# Fitting an antibody to glutathione S-transferase U25

The site on the N-terminal domain of Arabidopsis thaliana glutathione S-transferase U25 poses a problem of mixed chemistry. Aromatic and methionine side chains lie beside charged ones, so a binder must cover greasy surface without burying charges that have no partner.

The target sequence is: DEVILLDFWPSMFGMRTRIALEEKNVKFDYREQDLWNKSPILLEMNPVHKKIPVLIHNGNPVCESLIQIEYIDEVWPSKT

The starting antibody Fv is: VH: QITLKESGPTLVKPTQTLTLTCTFSGFSLSTLRYFVSWIRQPPGKALEWLASIFYDDRKAYNPSLKSRLTVTKDTSKNQVVLTMTNMDPVDTATYYCARGDTHGLDYWGQGTLVTVSS VL: DIQMTQSPSSLSTSVGDRVTITCRASQDIDYGLAWYQQKPGKAPKLLIYDADKLQSGVASRFSGSGSGTDFTFTISSLQPEDVATYFCQQGLLIPFTFGQGTKLEIK

Modelled complex:
């Protein structure tokens, strides 16, 4: 699986999704975003809101942190 | 029970370096979700965030003060240390350490007043 | 830096009254806003996170609303123990800035 997280490291919003992936031991490509100079991939993957965090799983974007948490729980279920 | 406590000097002369220690219990900074922040409040003024240090040792600093601040941790001692160089009377404030998670700063120390004067 | 501007700066009202405090961000912070209560001589206490979610152990008379740049904090029925200064804080971008505070007193 290809998992990409577009995020800004100090943001409390992105911290939730980053922590959820780390707790599930999911390998992901973390891509730090310049919120003052938004990258082409951020604009492409979240064209409506153009905001972090964006979780991209096999090319498919998931664009809100609470939705991302729910998605991660469904795709990588925990035994505990 | 979660507690945090600030310790260090209460009186500092201009140009000196301030070193404050936050000693905490009831949680660990090796746990994936937590960070510790330093915040100050000058008498009668708004709170000002200074720095944070995260479970993975990443650090964030207030950009206006970044050249003067260093934050470190010792996870085995449950301590976080703030160093602030070149103190000035305008830096007189109550200094707090606080634990944070994704909700915000949920547990705070009682604070320590640091007075900077000749 | 994101400026957080609170209104009013002080407020005096009666026990049982509804209290409304506003916080405006200088740029869009989505729902990345927290509200804190600070009593004299004490550290702040987190009341509301994510603009409208009640922190565990906080009385239900406290609530928050808003998103983007305009946020509201409400006490539905003021109690004597609610005398404090209230602050908003944005958690989206460094520096994580606080509002200047609203001092709440009882008549």
């Amino acid at each position: 699986d290809e998992v990409i997280l577009l995020d800004f490291w100090p943001s409390m919003f992105g911290m939730r999704t980053r922590i959820a992936l780390e707790e599930k031991n999911v390998k992901f490509d973390y891509r730090e975003q310049d919120l003052w100079n938004k990258s082409p991939i951020l604009l492409e993957m979240n064209p409506v809101h153009k905001k972090i965090p964006v979780l991209i799983h096999n090319g498919n974007p998931v664009c809100e942190s609470l939705i991302q948490i729910e998605y991660i729980d469904e795709v990588w279920p925990s035994k505990t | 029970q979660i507690t945090l406590k600030e310790s260090g000097p209460t009186l500092v002369k201009p140009t000196q370096t301030l070193t404050l220690t936050c000693t905490f219990s009831g949680f660990s900074l090796s746990t994936l979700r937590y960070f510790v922040s330093w915040i100050r409040q000058p008498p009668g003024k708004a709170l000002e965030w200074l720095a944070s240090i995260f479970y993975d040792d990443r650090k964030a600093y207030n950009p206006s003060l970044k050249s003067r601040l260093t934050v470190t941790k010792d996870t085995s001692k449950n301590q976080v240390v703030l160093t602030m160089t070149n103190m000035d009377p305008v830096d007189t404030a109550t200094y707090y350490c606080a634990r944070g998670d994704t909700h915000g700063l949920d547990y705070w120390g009682q604070g320590t007043l640091v007075t900077v004067s000749s | 830096d994101i400026q957080m501007t609170q209104s009013p700066s002080s407020l005096s009202t009666s026990v049982g009254d509804r209290v409304t405090i506003t916080c405006r961000a200088s740029q869009d912070i989505d729902y990345g806003l927290a509200w804190y209560q600070q009593k004299p001589g004490k550290a702040p206490k987190l009341l509301i996170y994510d603009a409208d979610k009640l922190q565990s152990g906080v009385a239900s008379r406290f609530s928050g609303s808003g998103s983007g740049t305009d946020f509201t904090f409400t006490i539905s029925s003021l109690q004597p123990e609610d005398v404090a200064t209230y602050f908003c804080q944005q958690g989206l971008l460094i520096p994580f800035t606080f509002g200047q505070g609203t001092k709440l007193e009882i008549k």

Binder residues are marked HC (heavy chain) or LC (light chain), unmarked residues belong to the target, and numbering is sequential along each chain. All structures and shifts in binding described here are computed, and none is measured.

Mutant 1. The changes are L to I at HC position 32 and D to N at HC position 56. The leucine, in CDR-H1, rests against E22 and E23, and the aspartate, in CDR-H2, against W9. In the prediction the pair seems to help, and this mutant becomes the running best. HC I32 meets R18, I19 and E22, while HC N56 stays on W9. HC Y55 joins it there but loses its hydrogen bond to E22. Better nonpolar packing may explain the gain.

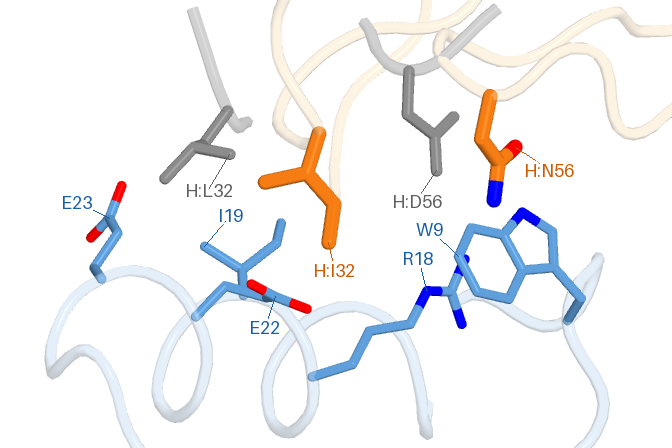
HC L32 to I and HC D56 to N near W9, R18, I19, E22 and E23, with old side chains gray, new ones orange and target residues blue. Here and below, any dashes link polar atoms that lie close in one sampled model; the discussion ignores those that don't recur across predictions.

Mutant 2. G to A at LC position 91 alters a CDR-L3 residue that grazes S11 and M12. Predicted binding strength seems higher than for the running best, so the alanine is kept. It only brushes M12, and contacts do not explain the gain; it may stiffen the loop.

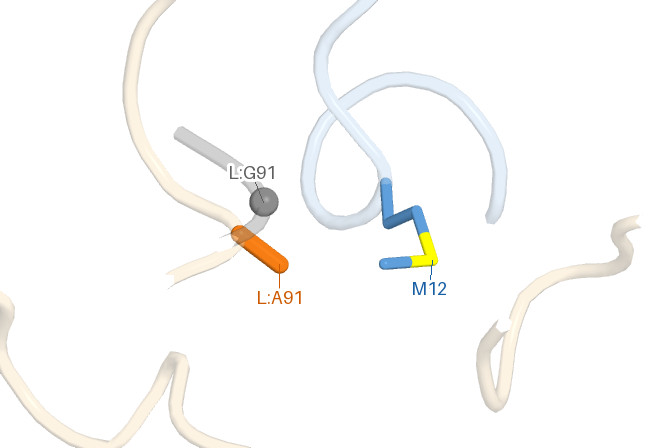
LC G91 to A beside M12.

Mutant 3. R to I at HC position 58 replaces a CDR-H2 arginine lying against W9. Compared with the running best, this is predicted to reduce affinity and is dropped. Isoleucine still touches W9, but the indole ring may prefer a long, positively charged neighbour.

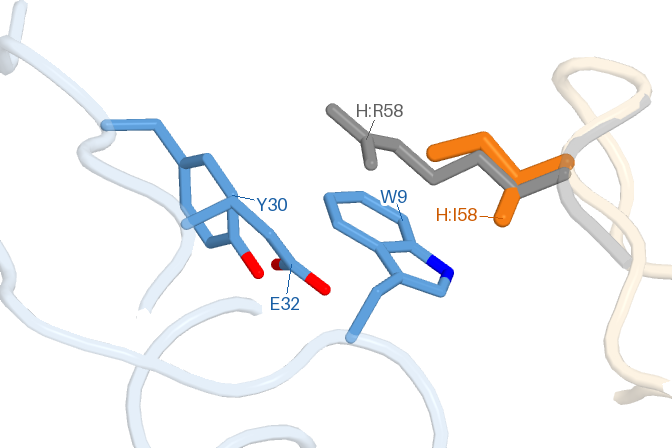
HC R58 to I near W9, Y30 and E32.

Mutant 4. Y to I at LC position 31 accompanies L to I at LC position 93, where the old residues contact F13 and L35 respectively. The changes seem to do nothing to modelled binding and are not kept. Both contacts survive and LC I93 adds W36, but LC L92 leaves F13, so gains and losses may cancel.

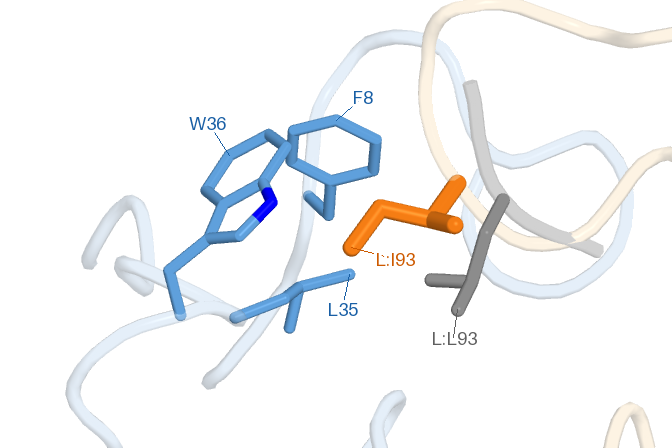
LC L93 to I near F8, L35 and W36.

Mutant 5. T to A at HC position 102 trims a CDR-H3 residue that sits against M15 and R16, with a backbone hydrogen bond to R16. Computed binding strength seems level with the running best, which stands. Alanine preserves all these contacts, suggesting that the threonine hydroxyl is dispensable.

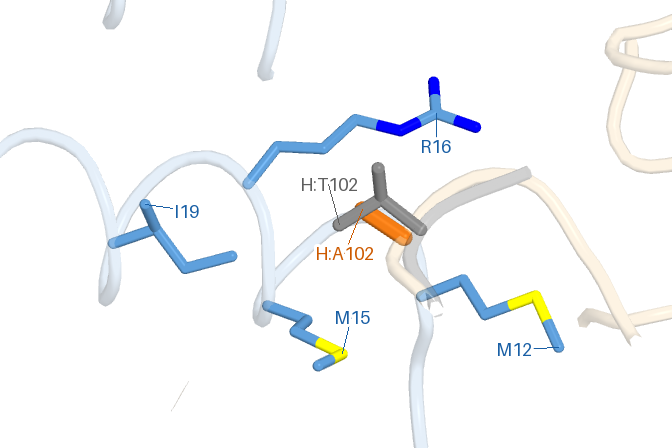
HC T102 to A near M12, M15, R16 and I19.

Mutant 6. R to I at HC position 58, on W9, is paired with Y to L at LC position 31, on F13. The pair is predicted to reduce affinity and is set aside. HC I58 retains W9, while LC L31 scarcely reaches F13. The arginine replacement, unfavorable alone, could account for the loss.

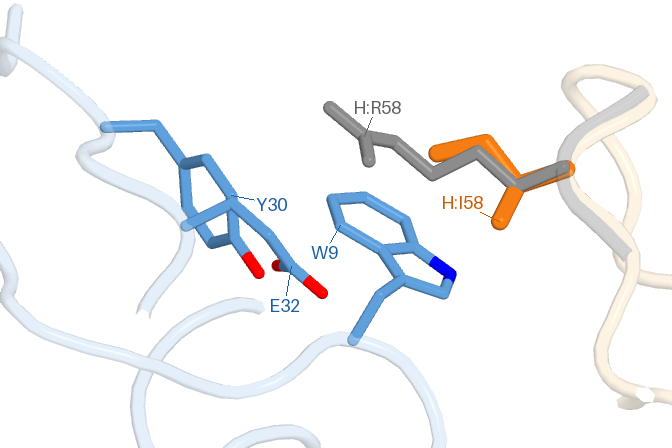
HC R58 to I with W9, Y30 and E32.

Mutant 7. The changes are R to K at HC position 33 and H to Y at HC position 103. The arginine contacts I19 and forms a salt bridge with E23; the histidine skims M12. Together they seem to hurt predicted binding, and neither is kept. Tyrosine reaches R16, while lysine holds the salt bridge but loses I19, a possible source of the penalty.

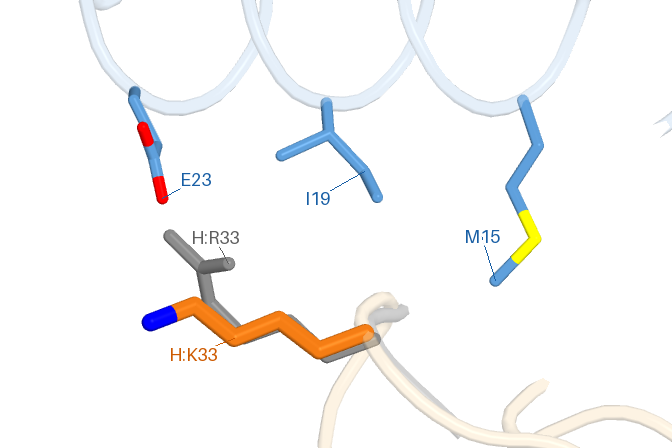
HC R33 to K near M15, I19 and E23.

Mutant 8. H to Y at HC position 103 comes with G to A at HC position 104, both at the fringe of M12. Predicted binding strength seems far lower than for the running best, which stands. Tyrosine again meets R16, alanine adds no packing, and HC I32 loses R18. The loop may need glycine's backbone freedom, though the alanine is not tested alone.

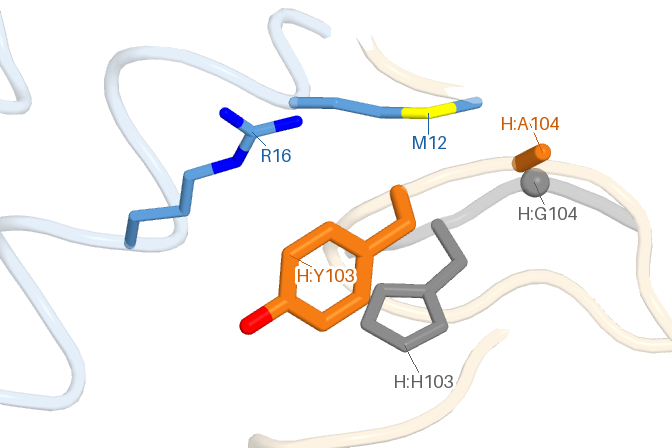
HC H103 to Y and HC G104 to A near M12 and R16.

Mutant 9. G to N at HC position 100, which has no steady target contact, joins T to A at HC position 102, on M15 and R16. The pair is predicted to enhance affinity slightly and is carried forward. Asparagine brushes M12, and alanine keeps the threonine's contacts. Since the alanine alone is neutral, the asparagine probably supplies the small gain.

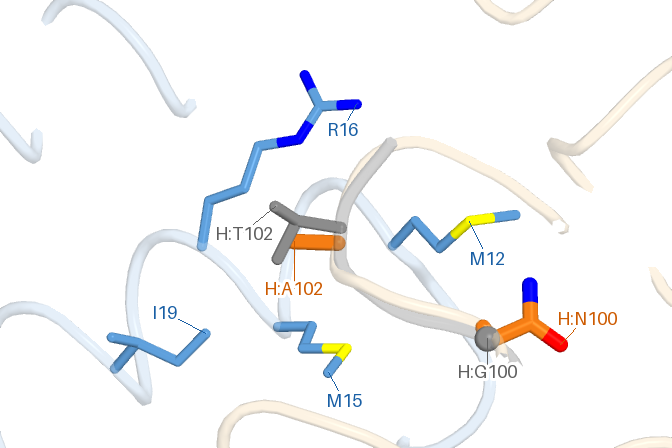
HC G100 to N and HC T102 to A near M12, M15, R16 and I19.

Mutant 10. S to N at HC position 30 alters a CDR-H1 residue with no lasting hold on the target. The change seems to do nothing in the prediction and is left out. Asparagine finds no partner either, which probably explains the tolerance. Elsewhere, the K51 salt bridge passes from LC D28 to LC D30.

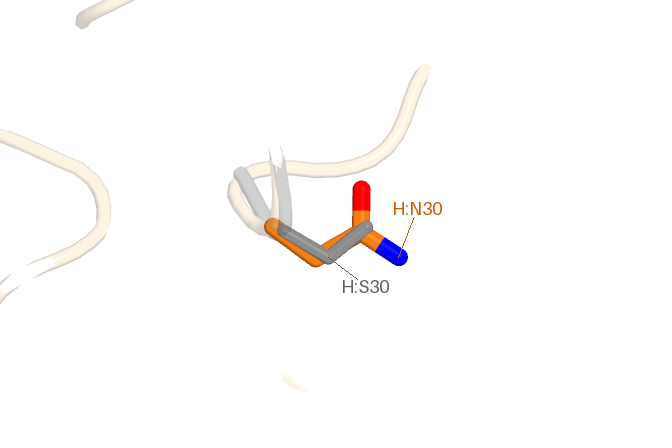
HC S30 to N, with no target residue close enough to draw.

Mutant 11. H to Y at HC position 103 is combined with I to A at LC position 94. The histidine grazes M12 and R16, and the isoleucine lies against F8, P10 and W36. Expected binding strength seems level with the running best, so neither is adopted. Tyrosine contacts R16, and LC A94 forms a backbone hydrogen bond with P10, perhaps offsetting its lost packing.

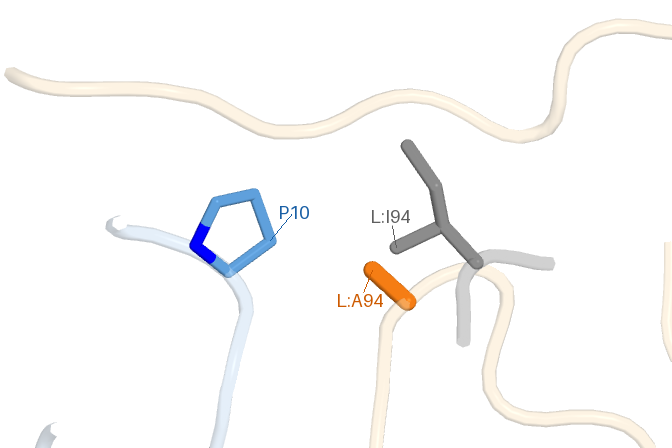
LC I94 to A beside P10, with the old binder laid onto the new pose.

Mutant 12. F to M at HC position 35 and F to N at LC position 96 remove rings resting on M15 and P10 respectively. This is predicted to reduce affinity greatly and is rejected. Methionine keeps M15, but asparagine leaves P10 and only skims M12. Contacts with I19, R16 and K51 also lapse elsewhere, so one or both rings may brace the wider interface.

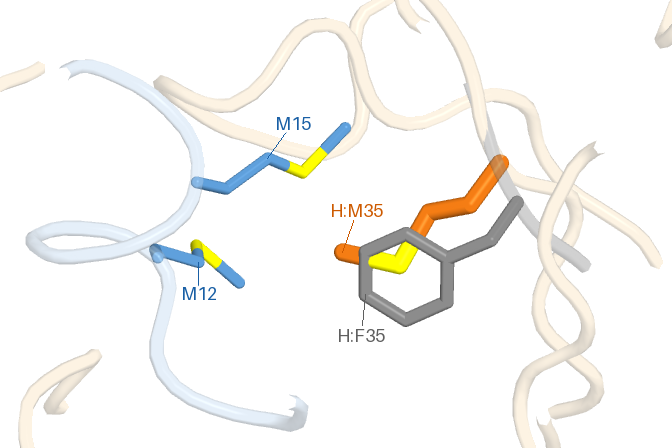
HC F35 to M near M12 and M15.

Mutant 13. I to L at HC position 32, on R18 and I19, accompanies H to L at HC position 103, lightly touching M12 and R16. The changes seem to hurt modelled binding badly and are dropped. HC L32 exchanges R18 for E22, HC L103 stays marginal, and HC A102 loses its packing against R16. A poorer fit along this target helix is plausible, from either change.

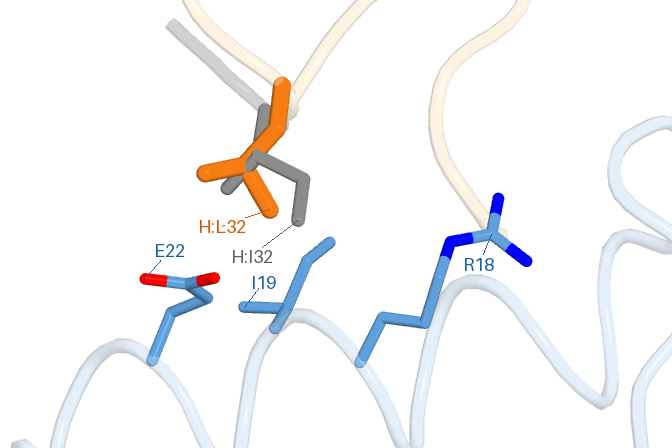
HC I32 to L near R18, I19 and E22.

Mutant 14. The changes are D to T at HC position 101, which brushes M12 and M15, and I to P at LC position 94, which contacts F8, P10 and W36. Computed binding strength seems far lower than for the running best, and both are discarded. Threonine grazes only M15; proline loses P10 and may distort CDR-L3.

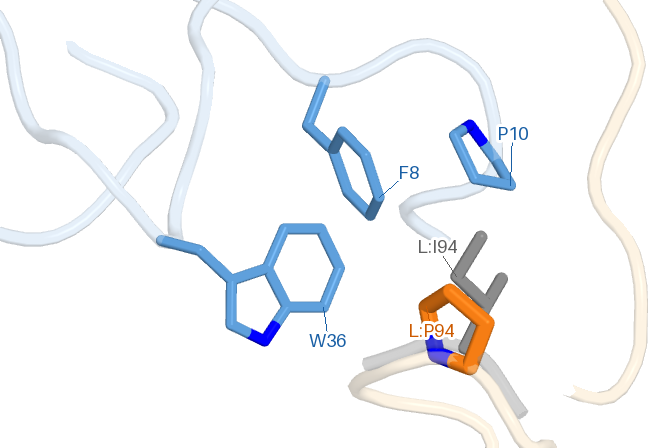
LC I94 to P near F8, P10 and W36.

Mutant 15. G to F at LC position 32 enlarges a CDR-L1 residue just within reach of F13. It is predicted to reduce affinity sharply, so glycine stays. The ring meets F13, but LC L92 loses that residue and LC I94 loses P10. The added bulk probably displaces existing packing.

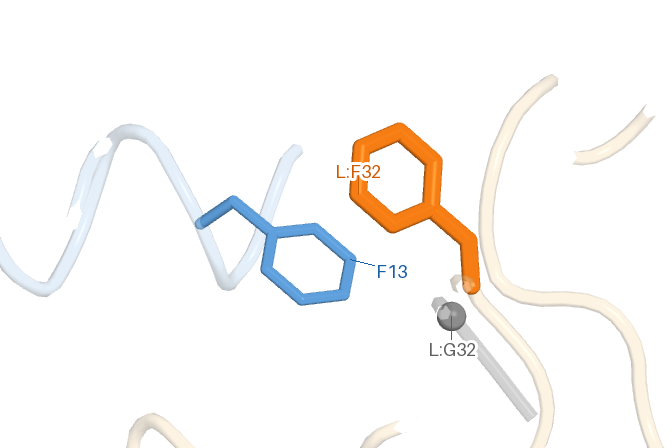
LC G32 to F beside F13.

Mutant 16. D to T at HC position 101, at the edge of M12 and M15, now comes alone. The change seems to hurt predicted binding and is not kept. Its light contacts are unchanged and offer no explanation. The loss is smaller than in mutant 14, suggesting that the proline there adds a cost.

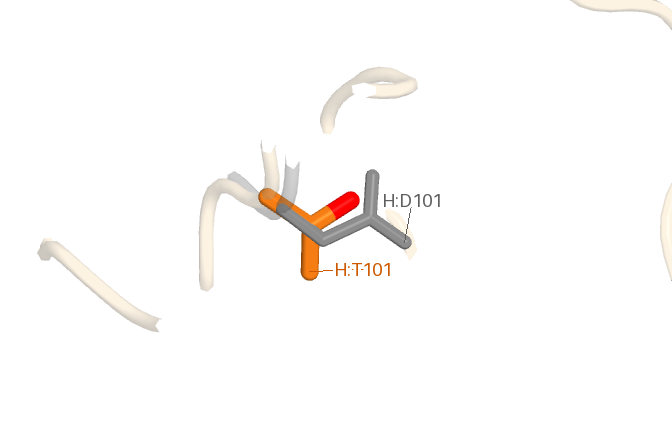
HC D101 to T, with no target residue near enough to show.

Mutant 17. I to V at LC position 94 shortens the side chain against F8, P10 and W36. Predicted binding strength seems lower than for the running best, so isoleucine remains. Valine reaches the same partners but, being a carbon smaller, may fill the space less snugly.

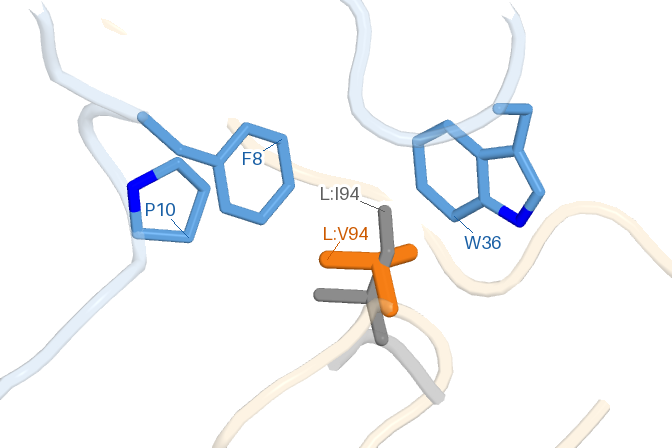
LC I94 to V near F8, P10 and W36.

Mutant 18. F to S at HC position 54, on W9, is paired with A to F at HC position 102, on M15 and R16. The pair is predicted to reduce affinity greatly and is rejected. Both positions keep their partners, and HC F102 gains I19 while HC I32 and HC R33 lose it. Crowding at I19, thinner cover for W9, or both may be responsible.

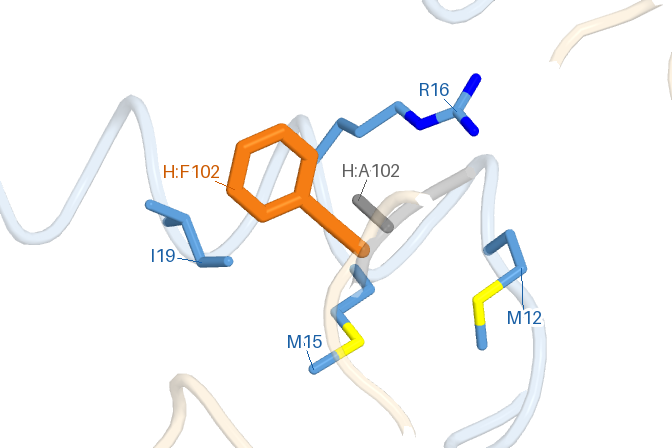
HC A102 to F near M12, M15, R16 and I19.

Mutant 19. N to D at HC position 56 restores the starting residue where asparagine touches W9. The change seems to do nothing to computed binding, and asparagine stays. Aspartate makes no steady contact, so this position appears to matter little, which points to HC I32 as the likelier source of the gain in mutant 1.

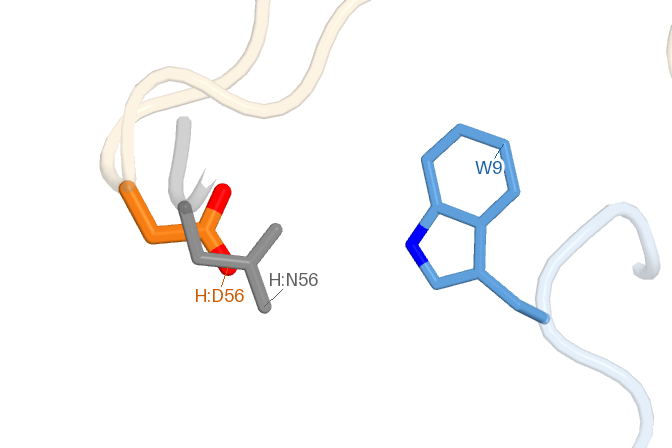
HC N56 to D beside W9.

The overall best is mutant 9, carrying HC I32, HC N56, HC N100, HC A102 and LC A91. It is predicted to bind far better than the start, with moderate confidence in the modelled interface.

Its sequence is: VH: QITLKESGPTLVKPTQTLTLTCTFSGFSLSTIRYFVSWIRQPPGKALEWLASIFYNDRKAYNPSLKSRLTVTKDTSKNQVVLTMTNMDPVDTATYYCARNDAHGLDYWGQGTLVTVSS VL: DIQMTQSPSSLSTSVGDRVTITCRASQDIDYGLAWYQQKPGKAPKLLIYDADKLQSGVASRFSGSGSGTDFTFTISSLQPEDVATYFCQQALLIPFTFGQGTKLEIK

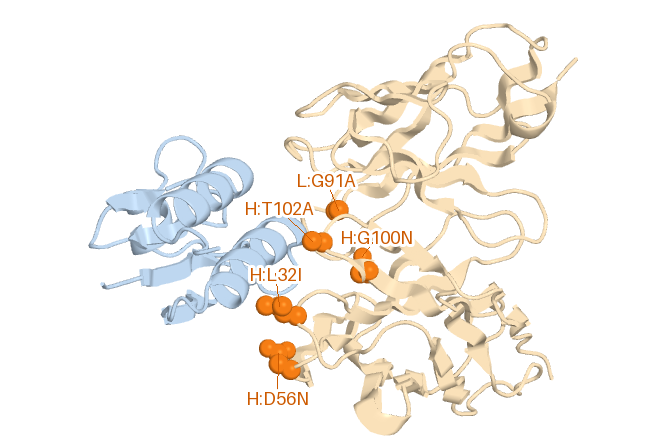
The final complex, with the target pale blue, the binder pale orange and side chains that differ from the start as orange spheres.

The predictions favor closely fitted nonpolar cover, supported by paired charges. On the target helix, this means a branched HC I32 against R18 and I19, an aromatic HC F35 on M15, and a small residue at HC position 102 with a backbone hydrogen bond to R16. On the loops, HC F54, HC Y55 and the cationic HC R58 surround W9, while LC I94 and LC F96 cover P10 and LC L93 meets L35. LC Y31 and LC L92 cover F13. Salt bridges join HC R33 to E23, LC D50 to R16 and LC D28 to K51.

Lightly contacting positions count too: the predictions favor alanine at LC 91, aspartate at HC 101 and, tentatively, asparagine at HC 100. They disfavor bulk at LC 32, isoleucine at HC 58, and valine or probably proline at LC 94, although alanine there is tolerated alongside HC Y103. Removing interface phenylalanines or enlarging HC 102 or HC 104 also looks risky, on the evidence of paired changes only.